# Recognition of ribosomal protein bL25 by an antibody Fv

The target is a bacterial L25 domain-containing protein, large ribosomal subunit protein bL25, and the binder is an antibody Fv. None of these binders has been made or assayed; structures and binding effects alike are computed.

Target sequence: MAIELVAEPRAELGKEQAKKLRADNRLPGNVYGPGLPESRAISFNLHETEKTIKDHGRDAEYELVLEGQKYPVRIQDIELEPIYKDFLHIDLLVKGNG

Starting design: VH: QVQLVQSGAEVKKPGSSVKVSCKASGGSISKGPVSWVRQAPGQGLEWMGWIYASDGDTNYAQKFQGRVIITADESSNTAYMELNSLKSEDTAVYYCAKDGPYQYWVYVYVTTIALAIWGQGTMVTVSS VL: DIVLTQTPLSLPVSLGDQASISCRSSQSLLASNGKNRLHWYLQKPGQSPKLLIYKATNRYSGVPDRFSGSGSGTDFTLKISRVEAEDLGVYFCSQTDPGGRSTFGAGTKLELK

Backbone model:
């Protein structure tokens, strides 16, 4: 069974907006890959997403839920705050290039 | 720590194929992707593609699309790169490489962007 | 594909010199998180490449602090504060795009005058 990562699209970009998102318990991220024309800006529930990824690790089978669609994804990168290791940003890559 | 050991040098004729192996020890081939990079004599590095062994997902550089096949066998902890329709310009050292741990805790194995662990290289010579 | 242009292609130095190597990208490498997926490798003669710097500025484990990376967007620099004999070889920059695909620069050969 795939582990769901539930996201919302976000229109507001940039470092200042990312800080506001995190202050509001949202984790900014991006997704790219088959079925997407280019990188999509998204956000997740910050604490829930941190717990899920810490519990299951990078290589678990993840599924992105976005706008009612499900995409099999892998975690490509996670940006961490250098001292406290809080998640600052997450990059996902949609599987299926094979 | 993960180590990657590759198969030995090969001499091939034009039009044939080569299959290079890359065996991991000290860690699982299934943790992150295995990448393949080649280097012609006196030349630079050229990324060929990668595979995630756990589900067989691959990504190939456009230049090699249709000629390269990257596979993996989890039971033997080994990845393979096969290059078909060999030409003299395919003469090169072929490397396998993996990302490495950049930070300590559980998801630290997350980063597929820099190649920290490299095999010793396999010379493939294509000549008549 | 994203093209990385390294300059110079050959950099003659004396031991103890400061060295500076440039990598210019055909497209911005700045991700939405403010980080750049630009990496530096050293290849000594007869050896496999070794990772020096990842994400433009981070030294990999075991890399001496005389190596530093800087830059953002399209222009990146690797600096060596005091070149030692073990630093000689070919330096490559590399990038990884959002789709997980990589390209390398052509290399800069650091060699003795």
């Amino acid at each position: 069974m795939a582990i769901e990562l539930v996201a919302e699209p976000r229109a507001e970009l940039g470092k200042e907006q990312a800080k506001k998102l995190r202050a509001d318990n949202r984790l900014p991220g991006n997704v790219y890959g088959p079925g997407l024309p280019e990188s999509r800006a998204i956000s997740f529930n910050l604490h829930e997403t941190e717990k899920t990824i810490k519990d299951h690790g990078r290589d678990a089978e993840y599924e992105l839920v976005l706008e009612g669609q499900k995409y099999p994804v892998r975690i490509q990168d996670i940006e961490l705050e250098p001292i406290y290791k809080d998640f600052l940003h997450i990059d996902l890559l949609v599987k299926g290039n094979g | 720590q993960v180590q990657l050991v590759q198969s030995g040098a090969e001499v091939k004729k034009p039009g044939s194929s080569v299959k290079v192996s890359c065996k991991a020890s000290g860690g699982s081939i299934s943790k992150g992707p295995v990448s393949w990079v080649r280097q012609a004599p006196g030349q630079g590095l050229e990324w060929m593609g990668w595979i995630y062994a756990s589900d067989g997902d691959t990504n190939y550089a456009q230049k090699f699309q249709g000629r390269v096949i990257i596979t993996a066998d989890e039971s033997s902890n080994t990845a393979y790169m096969e290059l078909n329709s060999l030409k003299s310009e395919d003469t090169a050292v072929y490397y396998c490489a993996k990302d490495g741990p950049y930070q300590y805790w559980v998801y630290v194995y997350v980063t597929t962007i820099a190649l920290a662990i490299w095999g010793q290289g396999t010379m493939v010579t294509v000549s008549s | 594909d994203i093209v990385l242009t390294q300059t110079p292609l050959s950099l003659p130095v004396s031991l103890g010199d400061q060295a500076s190597i440039s990598c210019r990208s055909s497209q911005s490498l700045l991700a939405s998180n403010g980080k750049n997926r630009l990496h530096w490798y050293l290849q000594k003669p007869g050896q496999s490449p070794k990772l020096l710097i990842y994400k433009a500025t981070n030294r990999y484990s075991g890399v001496p602090d005389r190596f530093s990376g800087s830059g953002s967007g399209t222009d990146f620099t690797l600096k060596i504060s005091r070149v030692e004999a073990e630093d000689l070889g070919v330096y490559f920059c590399s990038q990884t795009d959002p789709g997980g695909r990589s390209t390398f620069g052509a290399g800069t050969k650091l060699e003795l005058k």

Numbering is sequential along each chain and follows no antibody scheme.

The starting design sits largely against the target's strands. Heavy-chain D55 and D57, in CDR-H2, form salt bridges with target R74, and D55 also reaches target K95. Nearby, heavy-chain Y52 lies against target R74 and heavy-chain W50 against target L93. In CDR-H3, D99 pairs with target R58 and V110 rests on target I78.

The light chain presents the opposite charge: its K35, R37 and K55 meet an acidic patch of target D77, E79 and D91. Light-chain S32 and N33 contact target H89, while light-chain P98 leans on target Y32.

Each round modifies the parent sequence, meaning the best design so far, and is judged against it.

## Round 1: heavy-chain Q103->N

The predicted affinity with heavy-chain Q103->N roughly equals that of the parent sequence. This CDR-H3 glutamine only grazes target K85, and the shorter asparagine makes no lasting contact, so little seems to depend on that touch. The substitution is not kept.

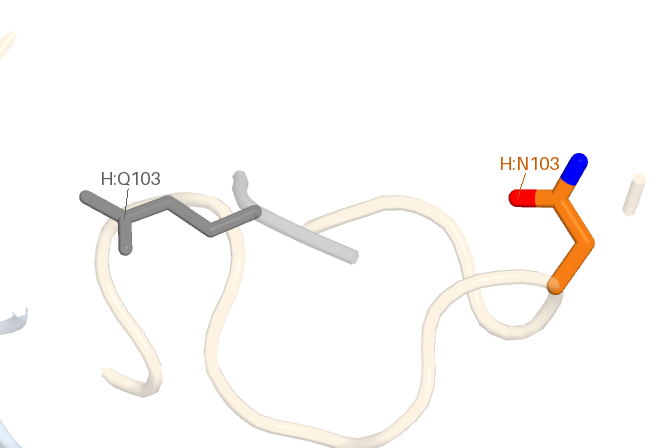
Heavy-chain Q103->N, with the old binder overlaid on the new pose, the old side chain gray and the new orange; target residues, blue in other close-ups, are too distant to draw. Dashes in these pictures mark polar contacts in a single prediction; the text goes by what most predictions agree on, which may be fewer bonds.

## Round 2: heavy-chain T112->S, light-chain G34->E and D97->I

For heavy-chain T112->S with light-chain G34->E and D97->I, the prediction is reduced binding. None of the original residues holds a steady target contact. The new glutamate meets target G14 and K15, hydrogen-bonding to the latter's backbone, the serine brushes target Q76 and D77, and the isoleucine stays clear. These contacts do not explain the loss, and the set is dropped.

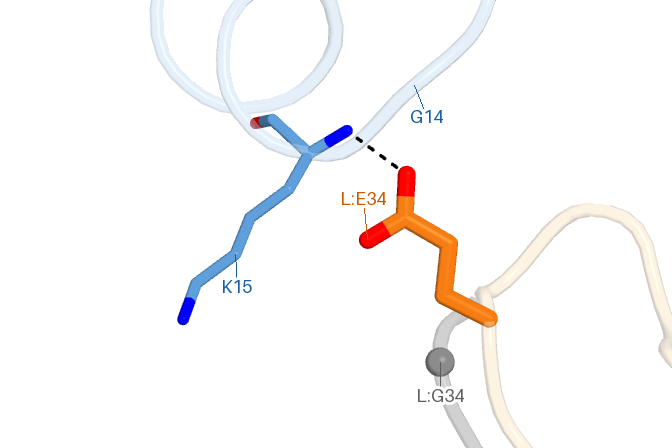
Light-chain G34->E with target G14 and K15.

## Round 3: heavy-chain D57->N

With heavy-chain D57->N in place, predicted binding falls sharply. The aspartate forms a salt bridge with target R74, whereas the variant cannot be placed reliably on the target. Asparagine is similar in size but neutral, which suggests that the charge matters. The aspartate stays.

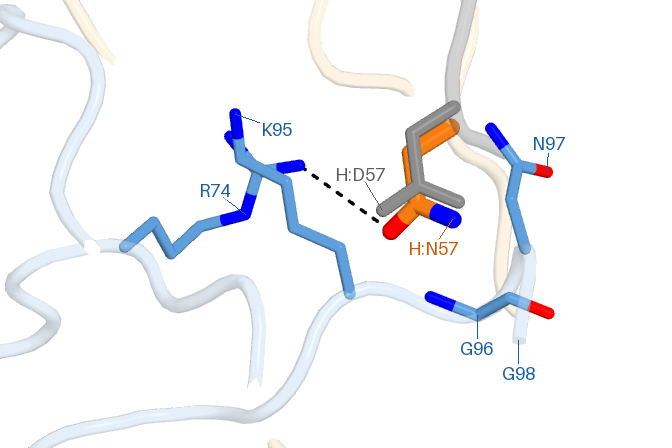
Heavy-chain D57->N with target R74 and K95 through G98.

## Round 4: heavy-chain I113->T, light-chain N33->S

The computed affinity conferred by heavy-chain I113->T and light-chain N33->S exceeds that of the parent sequence. Threonine settles against target D77, which isoleucine only skims, and serine preserves the contact with target H89. A small polar side chain plausibly suits the acidic neighbour better.

Elsewhere, heavy-chain Y109 engages target R58 and D59, although light-chain S32 loses its hydrogen bond to target N30 and light-chain K35 its salt bridge to target E79. Neither substitution can be credited alone, and both are carried forward.

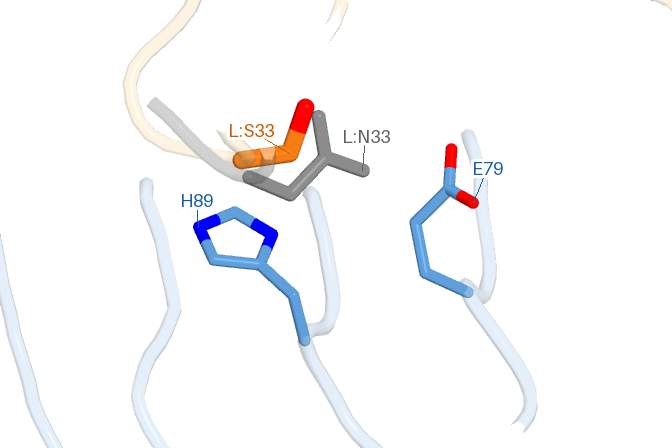
Light-chain N33->S with target E79 and H89.

## Round 5: heavy-chain Y52->H and Y107->V, light-chain S32->Y

Heavy-chain Y52->H and Y107->V with light-chain S32->Y are predicted to reduce binding. Histidine hydrogen-bonds to target R74 but lacks the tyrosine's bond to target Q76. Valine exchanges packing against target K54 for glancing contact with target L80 and F87. The light-chain tyrosine lies on target N30 and S39, giving up serine's hydrogen bond to target H89. Any of these trades could be costly, and none is kept.

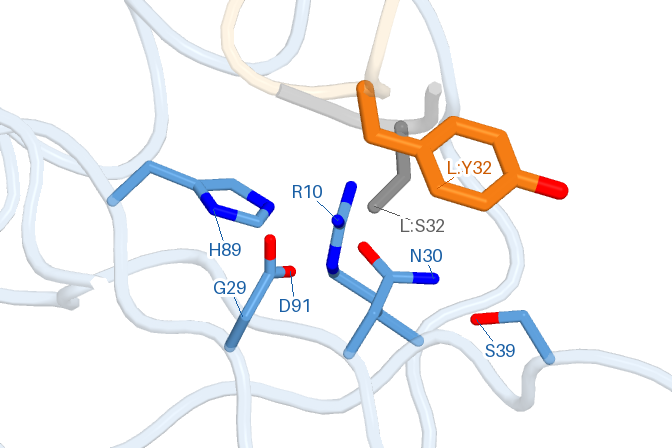
Light-chain S32->Y with target residues including N30, S39 and H89.

## Round 6: heavy-chain Y52->D and D55->H, light-chain S33->N

With heavy-chain Y52->D and D55->H and light-chain S33->N in place, modelled binding falls steeply. No dependable pose emerges, so the new contacts are unknown. Removing both an aromatic ring and a carboxylate from around target R74 is a plausible cause, though the light-chain reversion may contribute. The parent sequence stands.

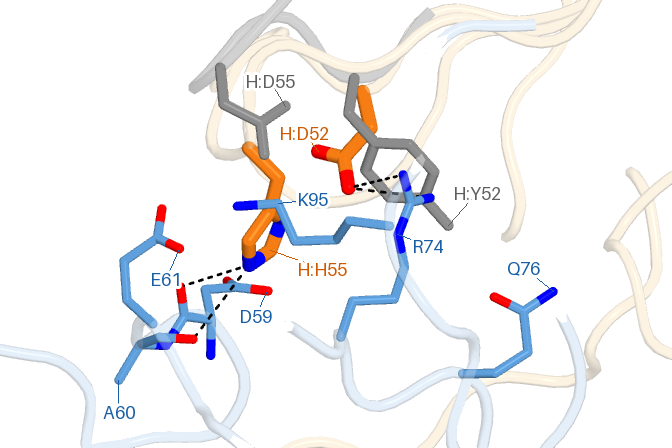
Heavy-chain Y52->D and D55->H with target residues including R74, Q76 and K95.

## Round 7: heavy-chain Y52->F, light-chain K35->W

The affinity predicted for heavy-chain Y52->F with light-chain K35->W trails far behind that of the parent sequence. Phenylalanine still covers target R74 but has no hydroxyl for target Q76. Tryptophan keeps contact with target E79 and adds a hydrogen bond, yet removes a positive charge from the acidic patch.

The pose shifts: heavy-chain D99 and T112 replace heavy-chain Y109 at target R58, and heavy-chain W105 leaves target K85. The loss may reflect this wider rearrangement. Both substitutions are discarded.

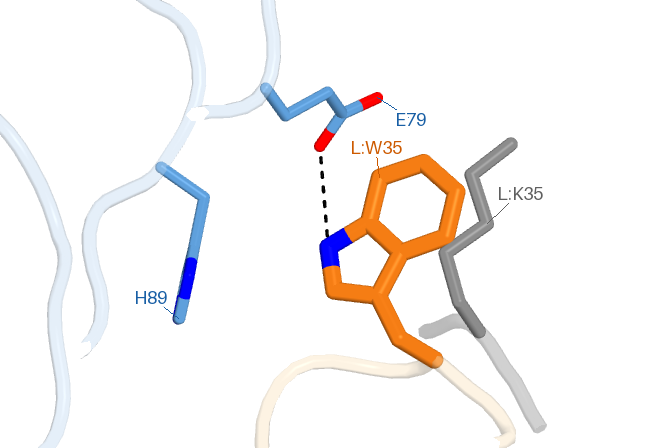
Light-chain K35->W with target E79 and H89.

## Round 8: heavy-chain Y52->F and D57->G, light-chain K35->R

For heavy-chain Y52->F and D57->G with light-chain K35->R, the prediction is weaker binding. Phenylalanine again lacks the bond to target Q76. Glycine forfeits the salt bridge to target R74 and hydrogen bonds to the backbone of target G96 and N97. Arginine pairs with target E79 but approaches the like-charged target K15.

The pose moves too, drawing heavy-chain Y109 off target D59. The gains apparently fail to cover the losses, and the set is dropped.

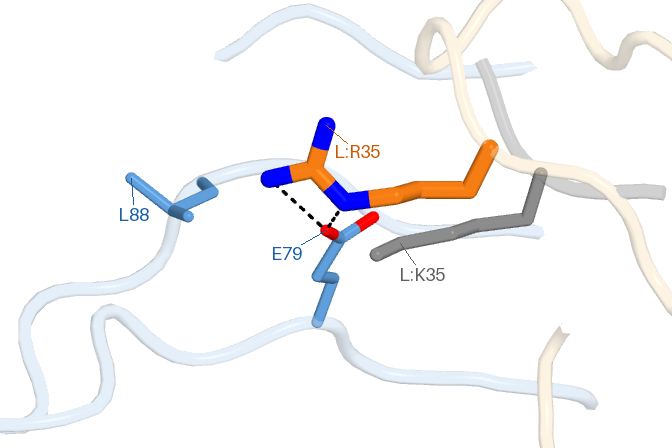
Light-chain K35->R with target E79 and L88.

## Round 9: heavy-chain D55->N and G56->P, light-chain G99->Y

With heavy-chain D55->N and G56->P and light-chain G99->Y in place, expected binding falls. Asparagine rests against target E61 instead of bridging to target R74 and K95. Proline makes no stable contact but may constrain CDR-H2. Tyrosine adds packing against target Y32, G33 and L93, seemingly too little to compensate. The parent sequence is retained.

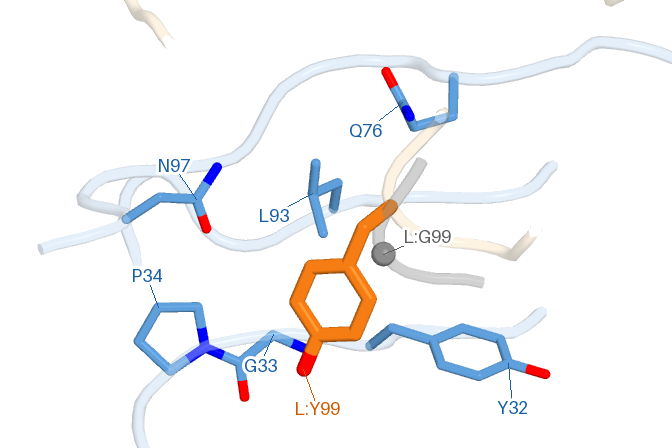
Light-chain G99->Y with target residues including Y32, G33 and L93.

## Round 10: heavy-chain W50->M, D57->Y and T111->Y

The computed affinity conferred by heavy-chain W50->M, D57->Y and T111->Y is far below that of the parent sequence. Beforehand, the tryptophan covers target L93, the aspartate pairs with target R74, and the threonine grazes target R58 and D77. The variant has no trustworthy pose. Losing the carboxylate could suffice, as in round 3, although the other substitutions may add to the damage. None is kept.

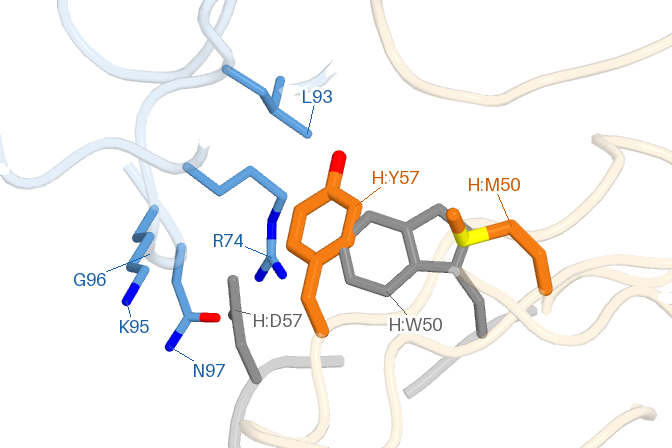
Heavy-chain W50->M and D57->Y with target R74, L93 and K95 through N97.

## Round 11: light-chain S33->T

Light-chain S33->T is predicted to reduce binding. Serine sits against target H89, whereas threonine only brushes target N30 and S39. Light-chain K35 takes up contact with target H89, but light-chain S32 loses its hydrogen bond there. Light-chain K55 also loses its salt bridge to target E79, and heavy-chain W105 leaves target K85. The branched side chain may fit this loop poorly, and serine stays.

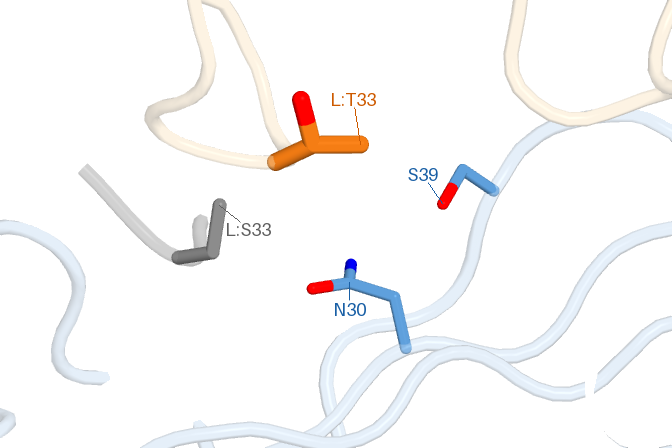
Light-chain S33->T with target N30 and S39, the old binder overlaid on the new pose.

## Round 12: light-chain G100->N

With light-chain G100->N in place, predicted binding rises. The direct change in CDR-L3 is small: glycine skims target Q76, while asparagine skims both it and target L93. Light-chain R101 gains a hydrogen bond to target Y32, and heavy-chain W50 loses its packing against target L93. The benefit may therefore come partly from how the loop sits. The substitution joins the parent sequence.

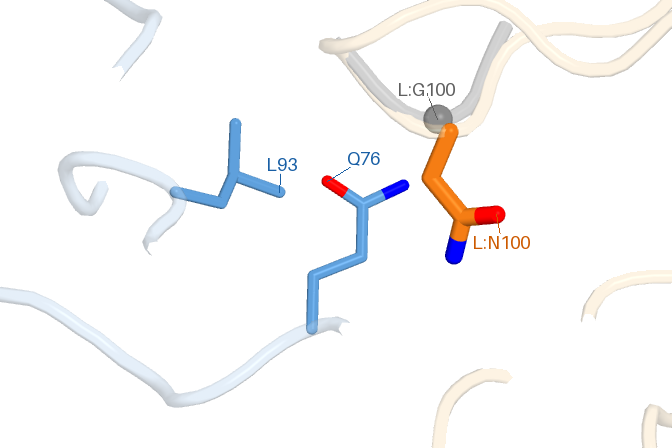
Light-chain G100->N with target Q76 and L93.

## Round 13: heavy-chain W105->F and Y107->K, light-chain S32->G

The modelled affinity conferred by heavy-chain W105->F and Y107->K with light-chain S32->G exceeds that of the parent sequence. Phenylalanine keeps tryptophan's contacts with target K54 and K85 and adds target L80, perhaps because the smaller ring nestles closer to that nonpolar side chain.

The lysine touches the target only lightly, without the former backbone hydrogen bond to target R58. Glycine loosens contact with target N30, and hydrogen bonds from CDR-L1 to target H89 disappear. The gain belongs to the group, and all three are carried forward.

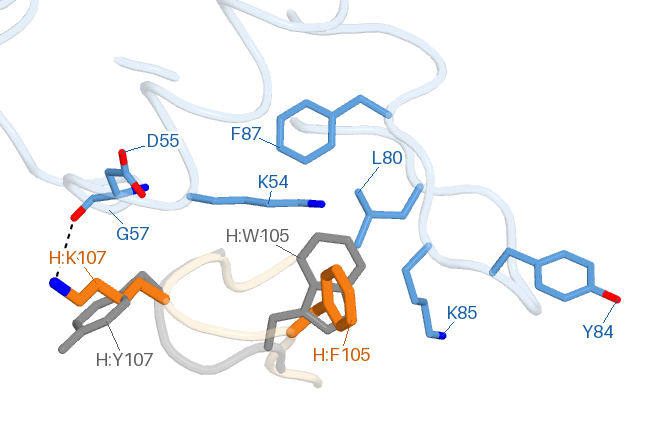
Heavy-chain W105->F and Y107->K with target residues including K54, L80 and K85.

## Round 14: heavy-chain K31->R and Y52->D

For heavy-chain K31->R and Y52->D, the prediction is diminished binding. Arginine turns a faint contact with target D59 into a salt bridge, and aspartate replaces ring packing against target R74 with another. Exposed salt bridges often yield little, and a further carboxylate near heavy-chain D55 and D57 may be worth less than the ring. Neither substitution is kept.

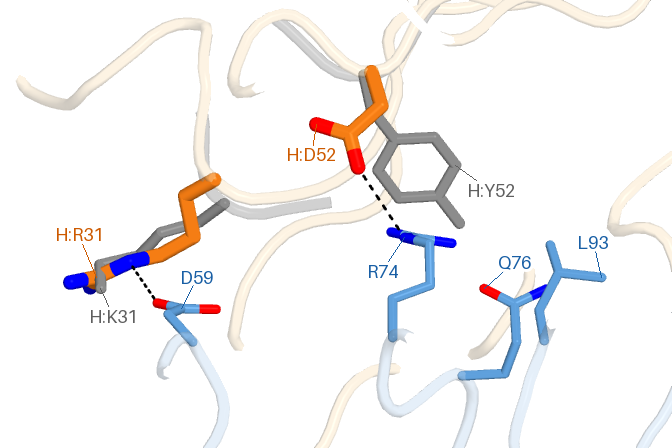
Heavy-chain K31->R and Y52->D with target D59, R74, Q76 and L93.

## Round 15: heavy-chain D57->R

With heavy-chain D57->R in place, computed binding falls a long way. Arginine rests on target G96 but loses the hydrogen bond to its backbone and the salt bridge to target R74. New contacts from heavy-chain Y52 to target Q76 and L93 do not rescue it. The position again appears to need negative charge, and aspartate remains.

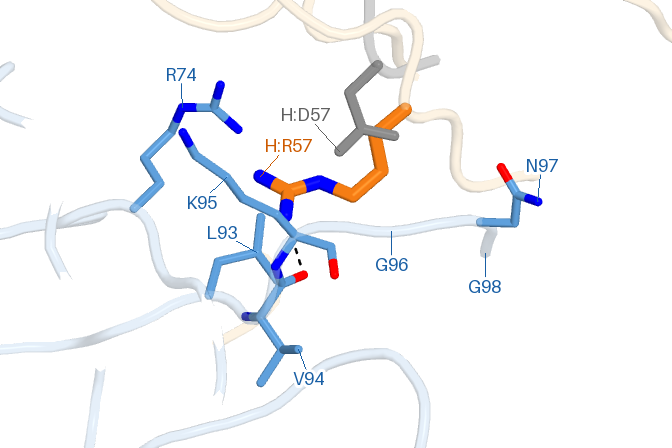
Heavy-chain D57->R with target R74 and L93 through G98.

## Round 16: light-chain N100->G

The predicted affinity with light-chain N100->G trails that of the parent sequence. Asparagine now lies firmly against target Q76, which glycine scarcely reaches. This reversal agrees with round 12 in suggesting that the side chain is useful, and asparagine stays.

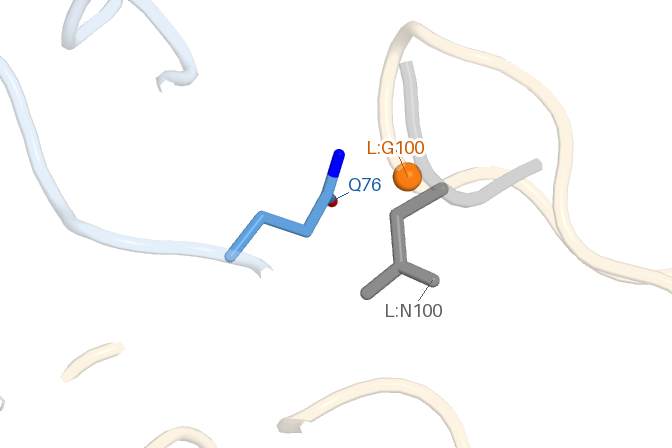
Light-chain N100->G with target Q76.

## Round 17: heavy-chain K107->Y

Heavy-chain K107->Y is predicted to leave binding about level. Tyrosine presses on target K54, which lysine only grazes, and light-chain S33 regains a backbone hydrogen bond to target H89. Meanwhile, heavy-chain V108 loses contact with target I53 and K54. These effects may cancel, which suggests that the gain in round 13 owes more to one or both of the other substitutions. Lysine is retained.

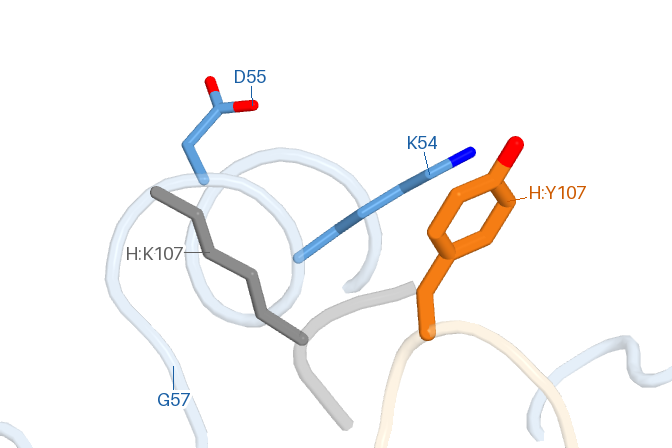
Heavy-chain K107->Y with target K54, D55 and G57.

## The resulting design

The best design comes from round 13. It carries heavy-chain W105->F, Y107->K and I113->T with light-chain S32->G, N33->S and G100->N. Its interface is modelled with confidence, and its predicted binding is far better than at the start.

Final design: VH: QVQLVQSGAEVKKPGSSVKVSCKASGGSISKGPVSWVRQAPGQGLEWMGWIYASDGDTNYAQKFQGRVIITADESSNTAYMELNSLKSEDTAVYYCAKDGPYQYFVKVYVTTTALAIWGQGTMVTVSS VL: DIVLTQTPLSLPVSLGDQASISCRSSQSLLAGSGKNRLHWYLQKPGQSPKLLIYKATNRYSGVPDRFSGSGSGTDFTLKISRVEAEDLGVYFCSQTDPGNRSTFGAGTKLELK

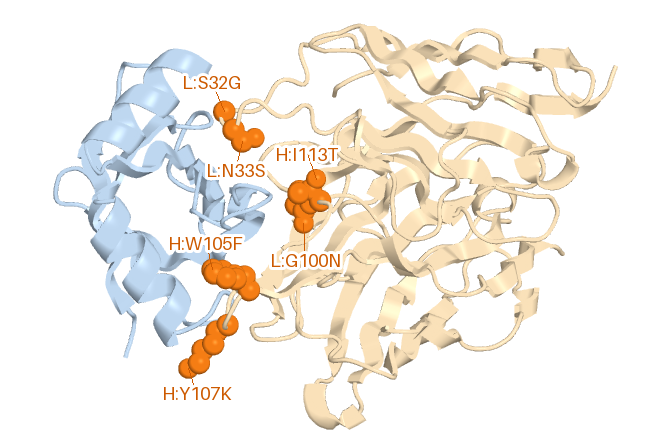
The final complex, with the target pale blue, the binder pale orange and side chains that differ from the start as orange spheres.

## What this target wants from a binder

The predictions favor acidic and aromatic residues around target R74. Heavy-chain D57 has the clearest support, since both neutralizing and reversing its charge cost a great deal. Heavy-chain D55 and Y52 also look worth keeping, although they change only in combination with other positions. Across the interface, light-chain K35, R37 and K55 supply positive charge to the patch of target D77, E79 and D91.

In heavy-chain CDR-H3, the favored design places nonpolar F105, V108 and V110 across target I53, L80 and F87. Its Y109 meets target R58 and D59, its small polar T113 meets target D77, and position 107 accepts lysine or tyrosine. The light chain does better with serine than threonine at position 33, beside target H89, and with asparagine than glycine at position 100, beside target Q76.

The predictions discourage stripping the acids or the tyrosine from CDR-H2, and trading established contacts for new salt bridges or bulkier packing on the assumption that an added contact must help.